# Mutating a minibinder against a DUF971 domain-containing protein

The site on this DUF971 domain-containing protein, from a Chloroflexota bacterium, poses a mixed chemical problem. Its strands interleave acidic side chains with isoleucine, leucine and methionine, and a loop adds an arginine. A binder has to cover the greasy groups while leaving the charges and backbone amides with either a partner or access to water.

Target sequence: MCAPCLHGASEIVGATHMTETSPASTPTDIEMDTRGRRLRFVWADGRRSDYDWEYLRWRCPCATCSGEGEFAGELKDRTELQPEEIEMVDIELVGRYAVKPIWRNGHDTGLYTFRNLRALAEMDNLLS

Starting 68-residue minibinder: LEELRRRFIARYPQVAARVRSEEDEEAFRMFLISLRLKLGANGGRGEARLMEEMIRRNPDFRERFLAA

This is the structural model for those sequences.
Amino acid sequence: MCAPCLHGASEIVGATHMTETSPASTPTDIEMDTRGRRLRFVWADGRRSDYDWEYLRWRCPCATCSGEGEFAGELKDRTELQPEEIEMVDIELVGRYAVKPIWRNGHDTGLYTFRNLRALAEMDNLLS
Amino acid sequence: LEELRRRFIARYPQVAARVRSEEDEEAFRMFLISLRLKLGANGGRGEARLMEEMIRRNPDFRERFLAA
């Protein structure tokens, strides 16, 4: 544990914003594979990650799905998703930091930051 | 994405002269990634039409890279 790193928030205030865009979490390409039902990233550090659409839907970060405060989120106790909930019909780039999938049932509130997507890929061994 | 970049510049050659700074490069890359996402959503079809549509729907891109 590094105590000087905690005070480094002032020294790295701008870097905090920039570390969210490190090469490992900076995409150089994003591809939607509709036939394979995948979303694919190439990262600036040369790694690649590949996300199944249902995998992403279960991990939607929006407050309704994942919860906020005492609200546990609507997906907490679900054991399955309906076909219209896992059909990605479109996807939008948001700013330079995230993508927003648009699902067939109309759900479009999940903002998946590149940092979050990279972290998911590292945690669940989706990098190649 | 490099191939898509080449095809876009072949169709709109004025863009090459307008990509001068690191910020221009990043803005262009983000536009191309958006285009690639739309191409994927459309099964890879209609590239020229999607280019036209995305230019029409992106006034900041037009101003930055295509304005006379």
């Amino acid at each position: 544990m590094c105590a000087p790193c905690l005070h480094g928030a002032s020294e790295i205030v701008g870097a905090t914003h920039m570390t969210e865009t490190s090469p490992a979490s900076t995409p150089t390409d994003i591809e939607m594979d509709t036939r394979g039902r995948r979303l694919r990233f190439v990262w600036a550090d040369g790694r690649r990650s590949d996300y199944d659409w249902e995998y992403l839907r279960w991990r939607c970060p929006c407050a309704t799905c994942s919860g906020e405060g005492e609200f546990a989120g609507e997906l907490k106790d679900r054991t399955e998703l309906q076909p219209e909930e896992i059909e990605m019909v479109d996807i939008e780039l948001v700013g330079r930091y995230a993508v927003k999938p648009i699902w067939r049932n109309g759900h479009d509130t999940g903002l998946y930051t590149f940092r979050n997507l990279r972290a998911l890929a590292e945690m669940d061994n989706l990098l190649s | 994405l490099e191939e898509l970049r080449r095809r876009f510049i072949a169709r709109y050659p004025q863009v090459a002269a307008r990509v001068r700074s690191e910020e221009d490069e990043e803005a262009f890359r983000m536009f191309l990634i958006s285009l690639r996402l739309k191409l994927g959503a459309n099964g890879g079809r209609g590239e020229a039409r999607l280019m036209e549509e995305m230019i029409r729907r992106n006034p900041d891109f037009r101003e930055r890279f295509l304005a006379a």

All structures and outcomes here are computed predictions, and none comes from an assay.

The starting binder works mainly through its third helix. Its Met30, Ile33 and Leu37 cover target Leu93, Ile30 and Ile91. Around them, binder Glu26 forms a salt bridge with target Arg96, binder Arg36 with target Asp29 and Glu31, and binder Lys38 with target Asp90. Each mutant is built on and compared with the incumbent, the best design so far. Residues below belong to the binder unless marked as the target's.

## p.Glu26Trp + p.Met30Asp + p.Lys38Val + p.Ala41Ser

From what the model says, this combination likely diminishes binding greatly. No reliable pose emerges. The mutations remove the charges paired with target Arg96 and Asp90 and put a carboxylate where methionine meets target Leu93, but their effects cannot be separated.

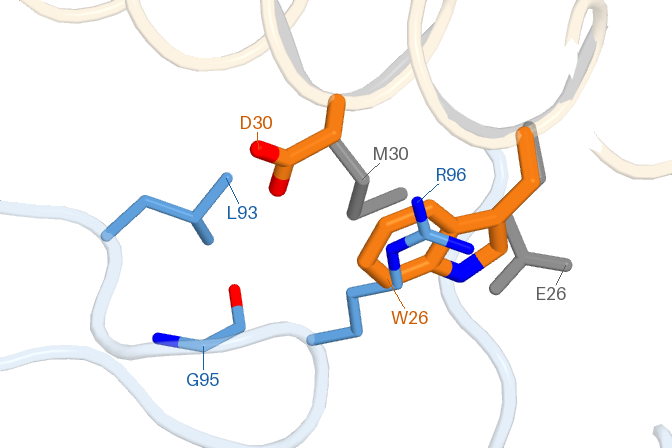
Mutations p.Glu26Trp + p.Met30Asp, laid onto the earlier pose, with old side chains gray, new ones orange and target Leu93, Gly95 and Arg96 blue. In every panel, a dashed line is a polar contact in that particular model; only those that persist from model to model count as bonds in the text.

## p.Ala41Trp

For this mutant, predicted affinity stays about level with the incumbent's. Alanine only grazes the target, whereas tryptophan lies against target Met32, Thr34 and Met88 through Ile91 and hydrogen-bonds to the target Met88 backbone. The added contacts bring no clear benefit, and alanine stays.

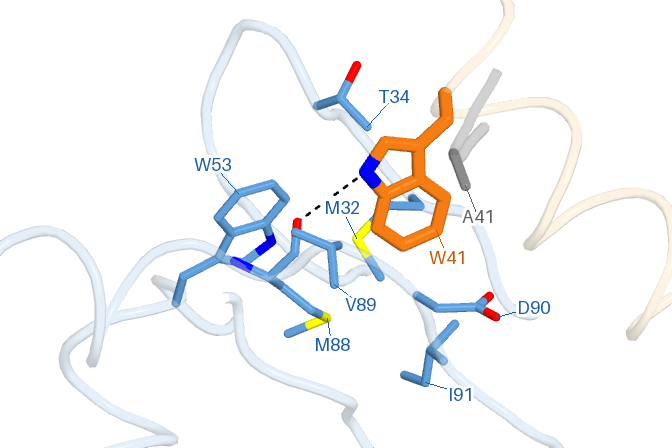
Mutation p.Ala41Trp beside target Met32, Thr34 and Met88 through Ile91.

## p.Leu37Tyr

The model flags a possible large affinity loss. Leucine rests on target Ile30 and Ile91, and with tyrosine the binder cannot be placed confidently. Burying a hydroxyl in this nonpolar patch may be costly.

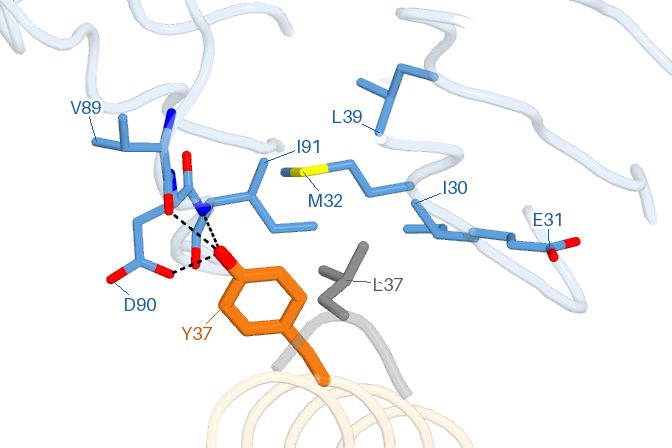
Mutation p.Leu37Tyr near target Ile30, Met32 and Ile91.

## p.Arg36Leu

The computed call is worse. Arginine's salt bridges to target Asp29 and Glu31 disappear, and leucine only brushes target Asp29 and Ile30. A hydrocarbon seems a poor partner for this polar stretch of strand.

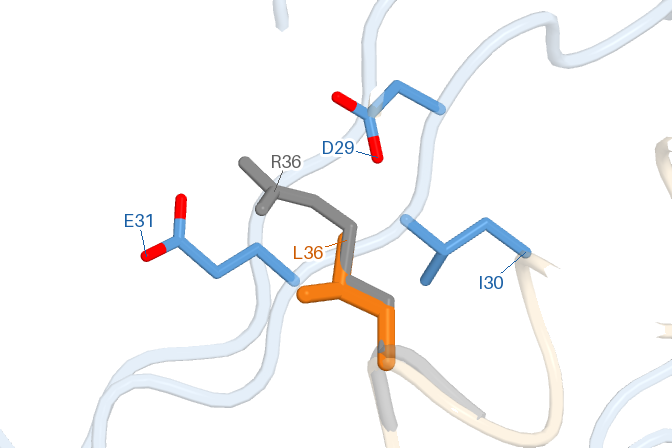
Mutation p.Arg36Leu with target Asp29, Ile30 and Glu31.

## p.Glu26Trp

According to the model, this mutation likely weakens binding. Tryptophan contacts target Thr26 and Arg96 but gives up glutamate's salt bridge to the latter. The extra bulk apparently fails to repay that loss, even with a new hydrogen bond from Arg29 to the target Thr28 backbone.

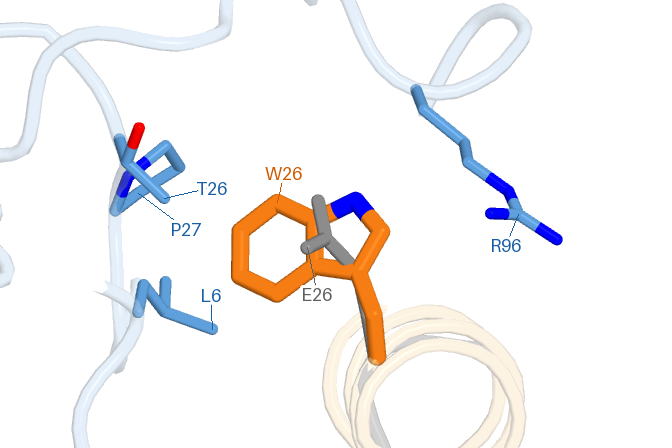
Mutation p.Glu26Trp near target Thr26 and Arg96, with the old binder laid onto the new pose.

## p.Leu37Thr

Predicted affinity falls steeply relative to the incumbent. Threonine loses leucine's hold on target Ile30 and scarcely reaches target Ile91, while salt bridges to target Arg96 and Glu31 lapse elsewhere. It is probably too short and polar for the patch.

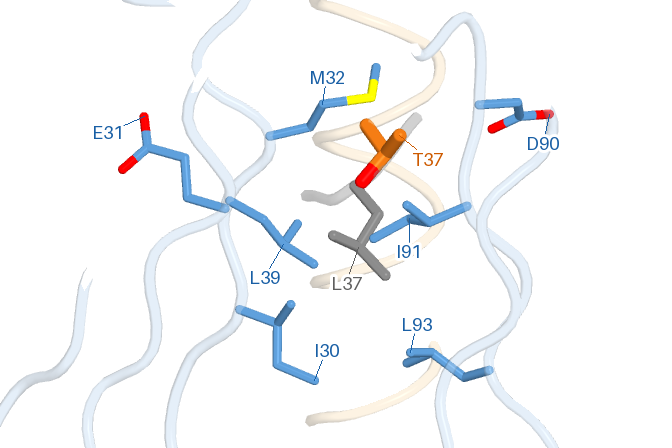
Mutation p.Leu37Thr with target Ile30, Asp90 and Ile91.

## p.Ile33Asn

The prediction flags a possible severe loss of affinity. Isoleucine sits against target Asp29 and Ile30, and the mutant has no dependable pose. An amide, which is costly to strip of water, presumably cannot replace that nonpolar contact.

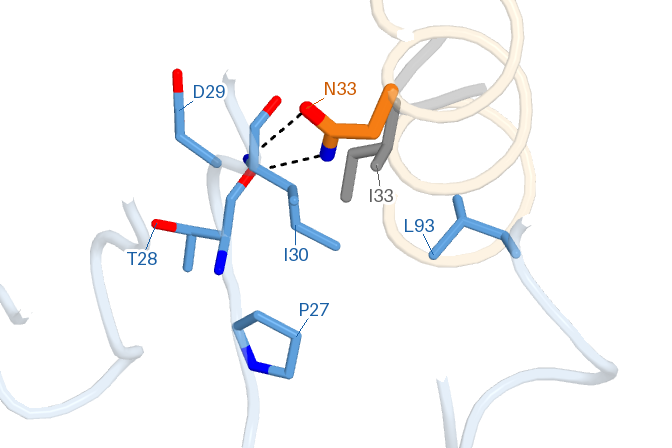
Mutation p.Ile33Asn near target Asp29, Ile30 and Leu93.

## p.Leu37Phe

The modelled call is no real difference, so leucine stays. Phenylalanine keeps contact with target Ile30 and Ile91 and adds target Leu93, though Met30 and Arg36 lose some packing. Since a ring is tolerated, tyrosine's hydroxyl looks like its main liability.

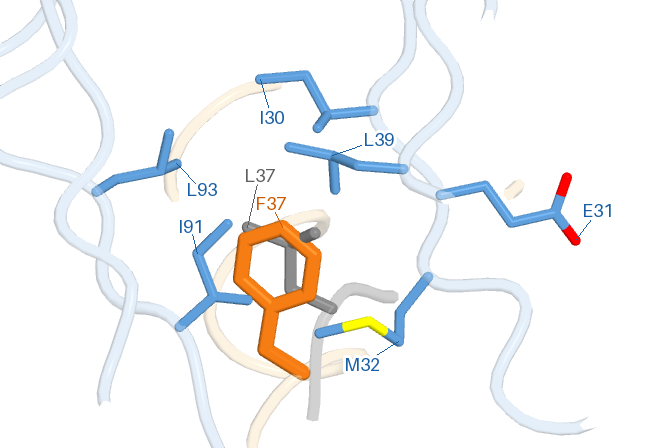
Mutation p.Leu37Phe among target Ile30, Ile91 and Leu93.

## p.Arg36Gln

From what the model says, p.Arg36Gln likely enhances binding, and this mutant becomes the incumbent. Salt bridges to target Asp29 and Glu31 give way to hydrogen bonds with target Asp29 and the target Ile30 backbone. Exposed ion pairs often gain little over solvation by water, so a well-placed neutral amide may be worth more. Leucine offers neither kind of bond.

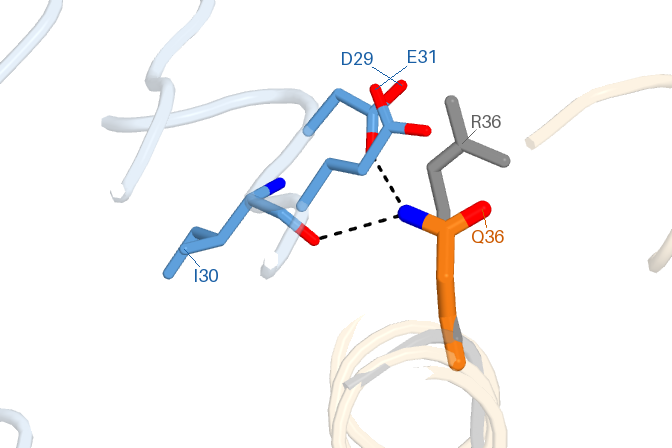
Mutation p.Arg36Gln beside target Asp29, Ile30 and Glu31.

## p.Arg29Phe

Predicted affinity rises, and the mutation is carried forward. Both side chains lean on target Thr28, but Ile33 now also reaches target Leu93. The gain may therefore come indirectly, through how the helix settles.

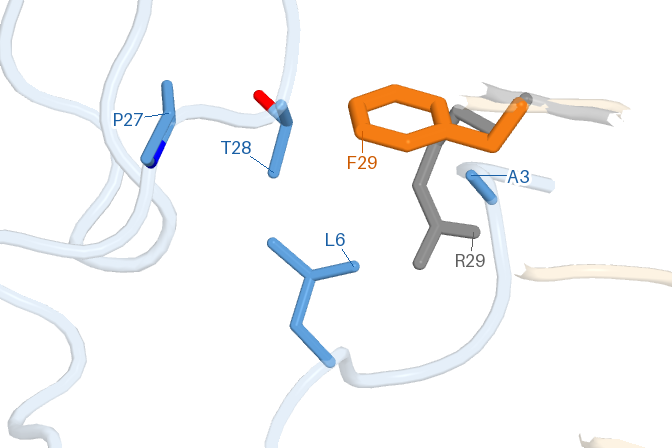
Mutation p.Arg29Phe near target Pro27 and Thr28, with the old binder laid onto the new pose.

## p.Lys38Arg

The model flags a possible affinity loss. Arginine preserves the salt bridge to target Asp90 but loses lysine's packing against that residue. Shape appears to matter here as well as charge.

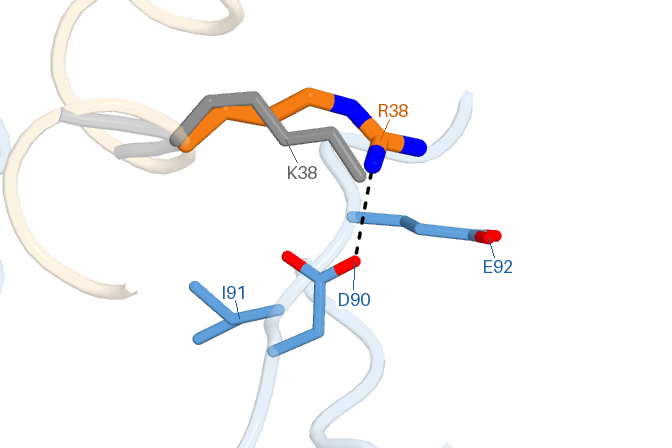
Mutation p.Lys38Arg with target Asp90, Ile91 and Glu92.

## p.Phe29Arg + p.Met30Phe + p.Gln36Arg + p.Gly40Arg

The computed call is worse. In a shifted pose, Phe30 adds target Pro27 and Phe114 to methionine's contacts, Arg36 pairs with target Asp29, and Arg40 engages target Glu31 and the target Met32 backbone. Undoing two favorable mutations may outweigh these contacts, though no single change can be blamed.

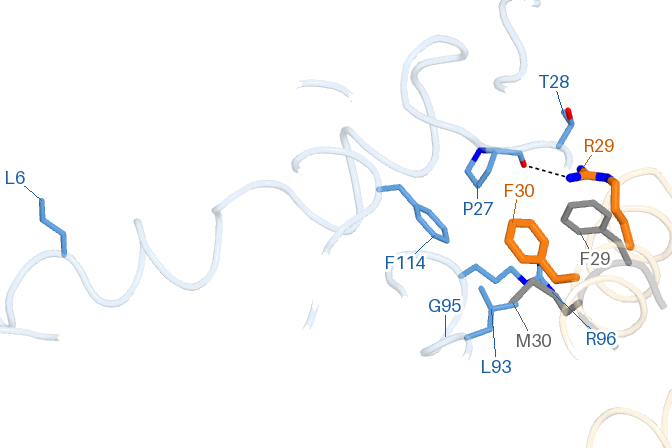
Mutations p.Met30Phe + p.Phe29Arg near target Pro27, Thr28, Leu93, Arg96 and Phe114.

## p.Gly40Asn

By the model's account, this mutation likely diminishes binding. Glycine's backbone hydrogen bond to target Thr34 is exchanged for contact with target Met32 and a hydrogen bond to its backbone. Leu1 also loses its backbone hydrogen bond to target Asp29. The trade seems unfavorable in this incumbent.

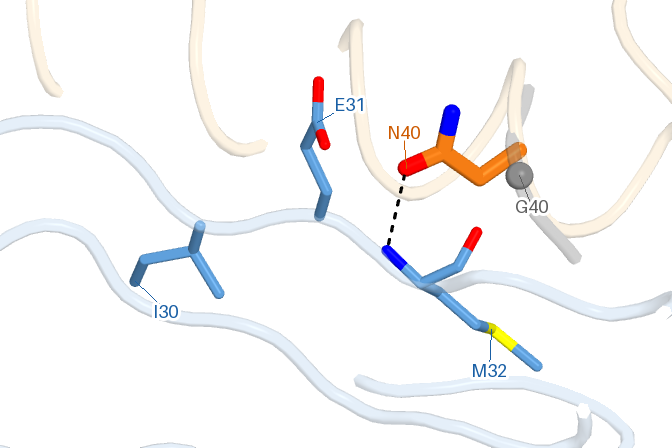
Mutation p.Gly40Asn beside target Ile30, Glu31 and Met32.

## p.Glu26Thr + p.Phe29Arg + p.Gly40Asn + p.Ala48Glu

Predicted affinity rises, and all four mutations enter the incumbent. The pose shifts. Thr26 touches target Arg96 without the former salt bridge, Arg29 adds a hydrogen bond to the target Thr28 backbone, and Asn40 bonds to the target Met32 backbone. Position 48, on the fourth helix, makes no lasting target contact before or after.

Asn40 is unfavorable alone, and Arg29 loses to phenylalanine in the earlier comparison, so their value may depend on their neighbors and the pose. The contacts do not reveal which change deserves credit.

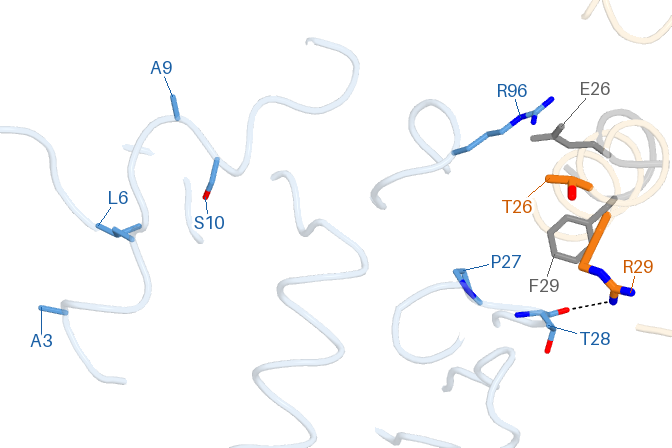
Mutations p.Glu26Thr + p.Phe29Arg with target Leu6, Thr28 and Arg96.

## p.Ile33Asn

On this incumbent, the model flags a possible large affinity loss. The binder adopts a different pose, with Asn33 leaving target Asp29 and Ile30 for target Leu93 and a hydrogen bond to the target Ile91 backbone. Both tests of this mutation suggest that isoleucine helps seat the helix.

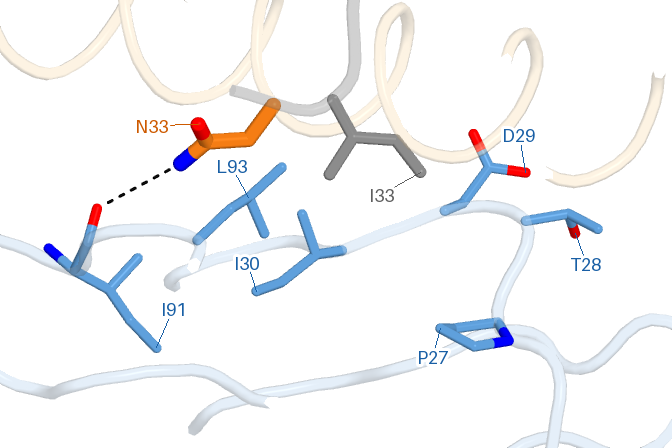
Mutation p.Ile33Asn with target Asp29, Ile30, Ile91 and Leu93.

## p.Glu23Asp + p.Ile33Leu + p.Ser34Gly + p.Gln36Ser

The predicted call is far worse. Asp23 keeps the salt bridge to target Arg96, and Leu33 still meets target Asp29 and Ile30. The short Ser36 loses glutamine's hydrogen bonds, and Arg29 loses its bond to target Thr28. Gly34, like serine, hardly contacts target Leu93 but may loosen the helix. Any of these changes could contribute.

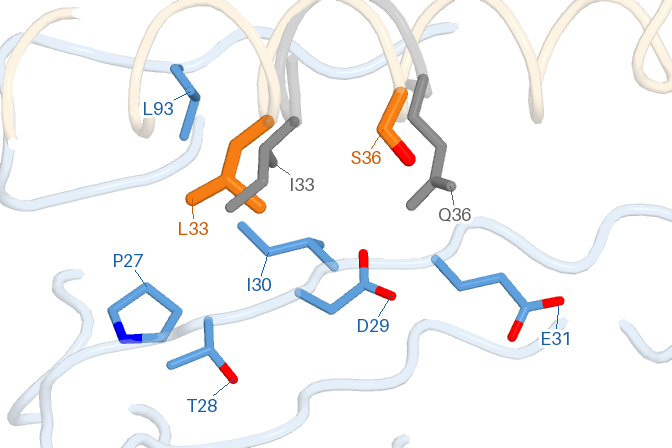
Mutations p.Ile33Leu + p.Gln36Ser near target Asp29, Ile30 and Glu31.

## p.Lys38Tyr

From what the model says, p.Lys38Tyr likely weakens binding sharply. No trustworthy pose remains. Tyrosine cannot replace the salt bridge to target Asp90, which may explain why it fares worse than arginine does here.

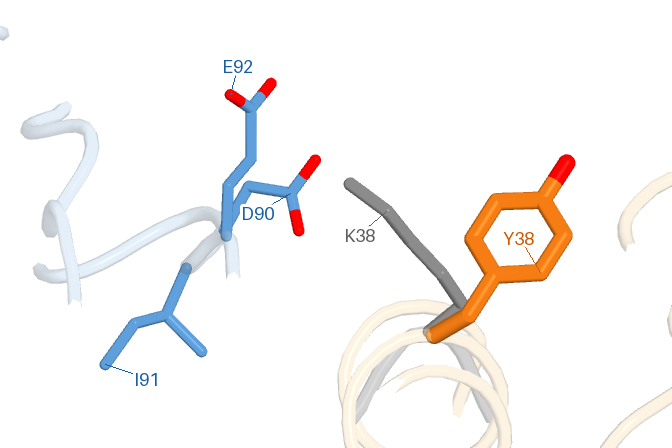
Mutation p.Lys38Tyr beside target Asp90, Ile91 and Glu92.

## p.Glu23Leu + p.Ala27Leu + p.Arg29Glu + p.Asn40Met

Predicted affinity falls far below the incumbent's, and the binder's placement is uncertain. The mutations remove side chains that pair with target Arg96 and bond to the backbone of target Thr28 and Met32. These losses are plausible causes, but none is isolated.

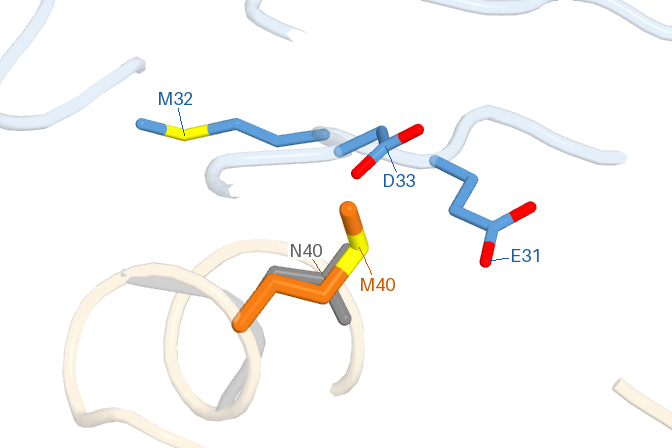
Mutation p.Asn40Met, laid onto the earlier pose, near target Glu31, Met32 and Asp33.

## The final design and what the target wants

The best design carries p.Glu26Thr + p.Arg36Gln + p.Gly40Asn + p.Ala48Glu. It is predicted to bind far better than the start, with a confidently modelled interface, although Arg64 lies near the like charge of target Arg96.

Final sequence: LEELRRRFIARYPQVAARVRSEEDETAFRMFLISLQLKLNANGGRGEERLMEEMIRRNPDFRERFLAA

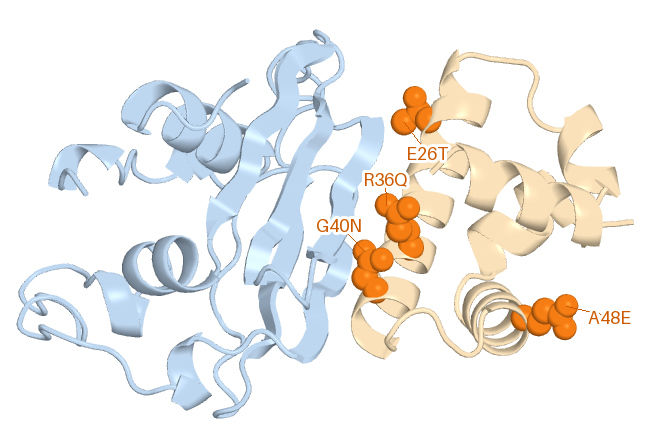
The whole final complex, with the target pale blue, the binder pale orange and side chains that differ from the start as orange spheres.

The predictions favor a helix with a nonpolar center: Met30 against target Leu93, Ile33 against target Ile30, and leucine or phenylalanine at position 37 against target Ile30 and Ile91. Beside it, they favor Gln36 for hydrogen bonds to target Asp29 and the target Ile30 backbone, and Lys38 for pairing with target Asp90. In the best design, Glu23 and Thr26 meet target Arg96 while Arg29 and Asn40 bond to the target backbone, an arrangement supported only as a combination.

The predictions argue against asparagine at position 33, threonine or tyrosine at 37, leucine at 36, tryptophan at 26, and arginine or tyrosine at 38. They also give little reason to pursue contact for its own sake, since tryptophan at 41 touches more of the target with no computed gain.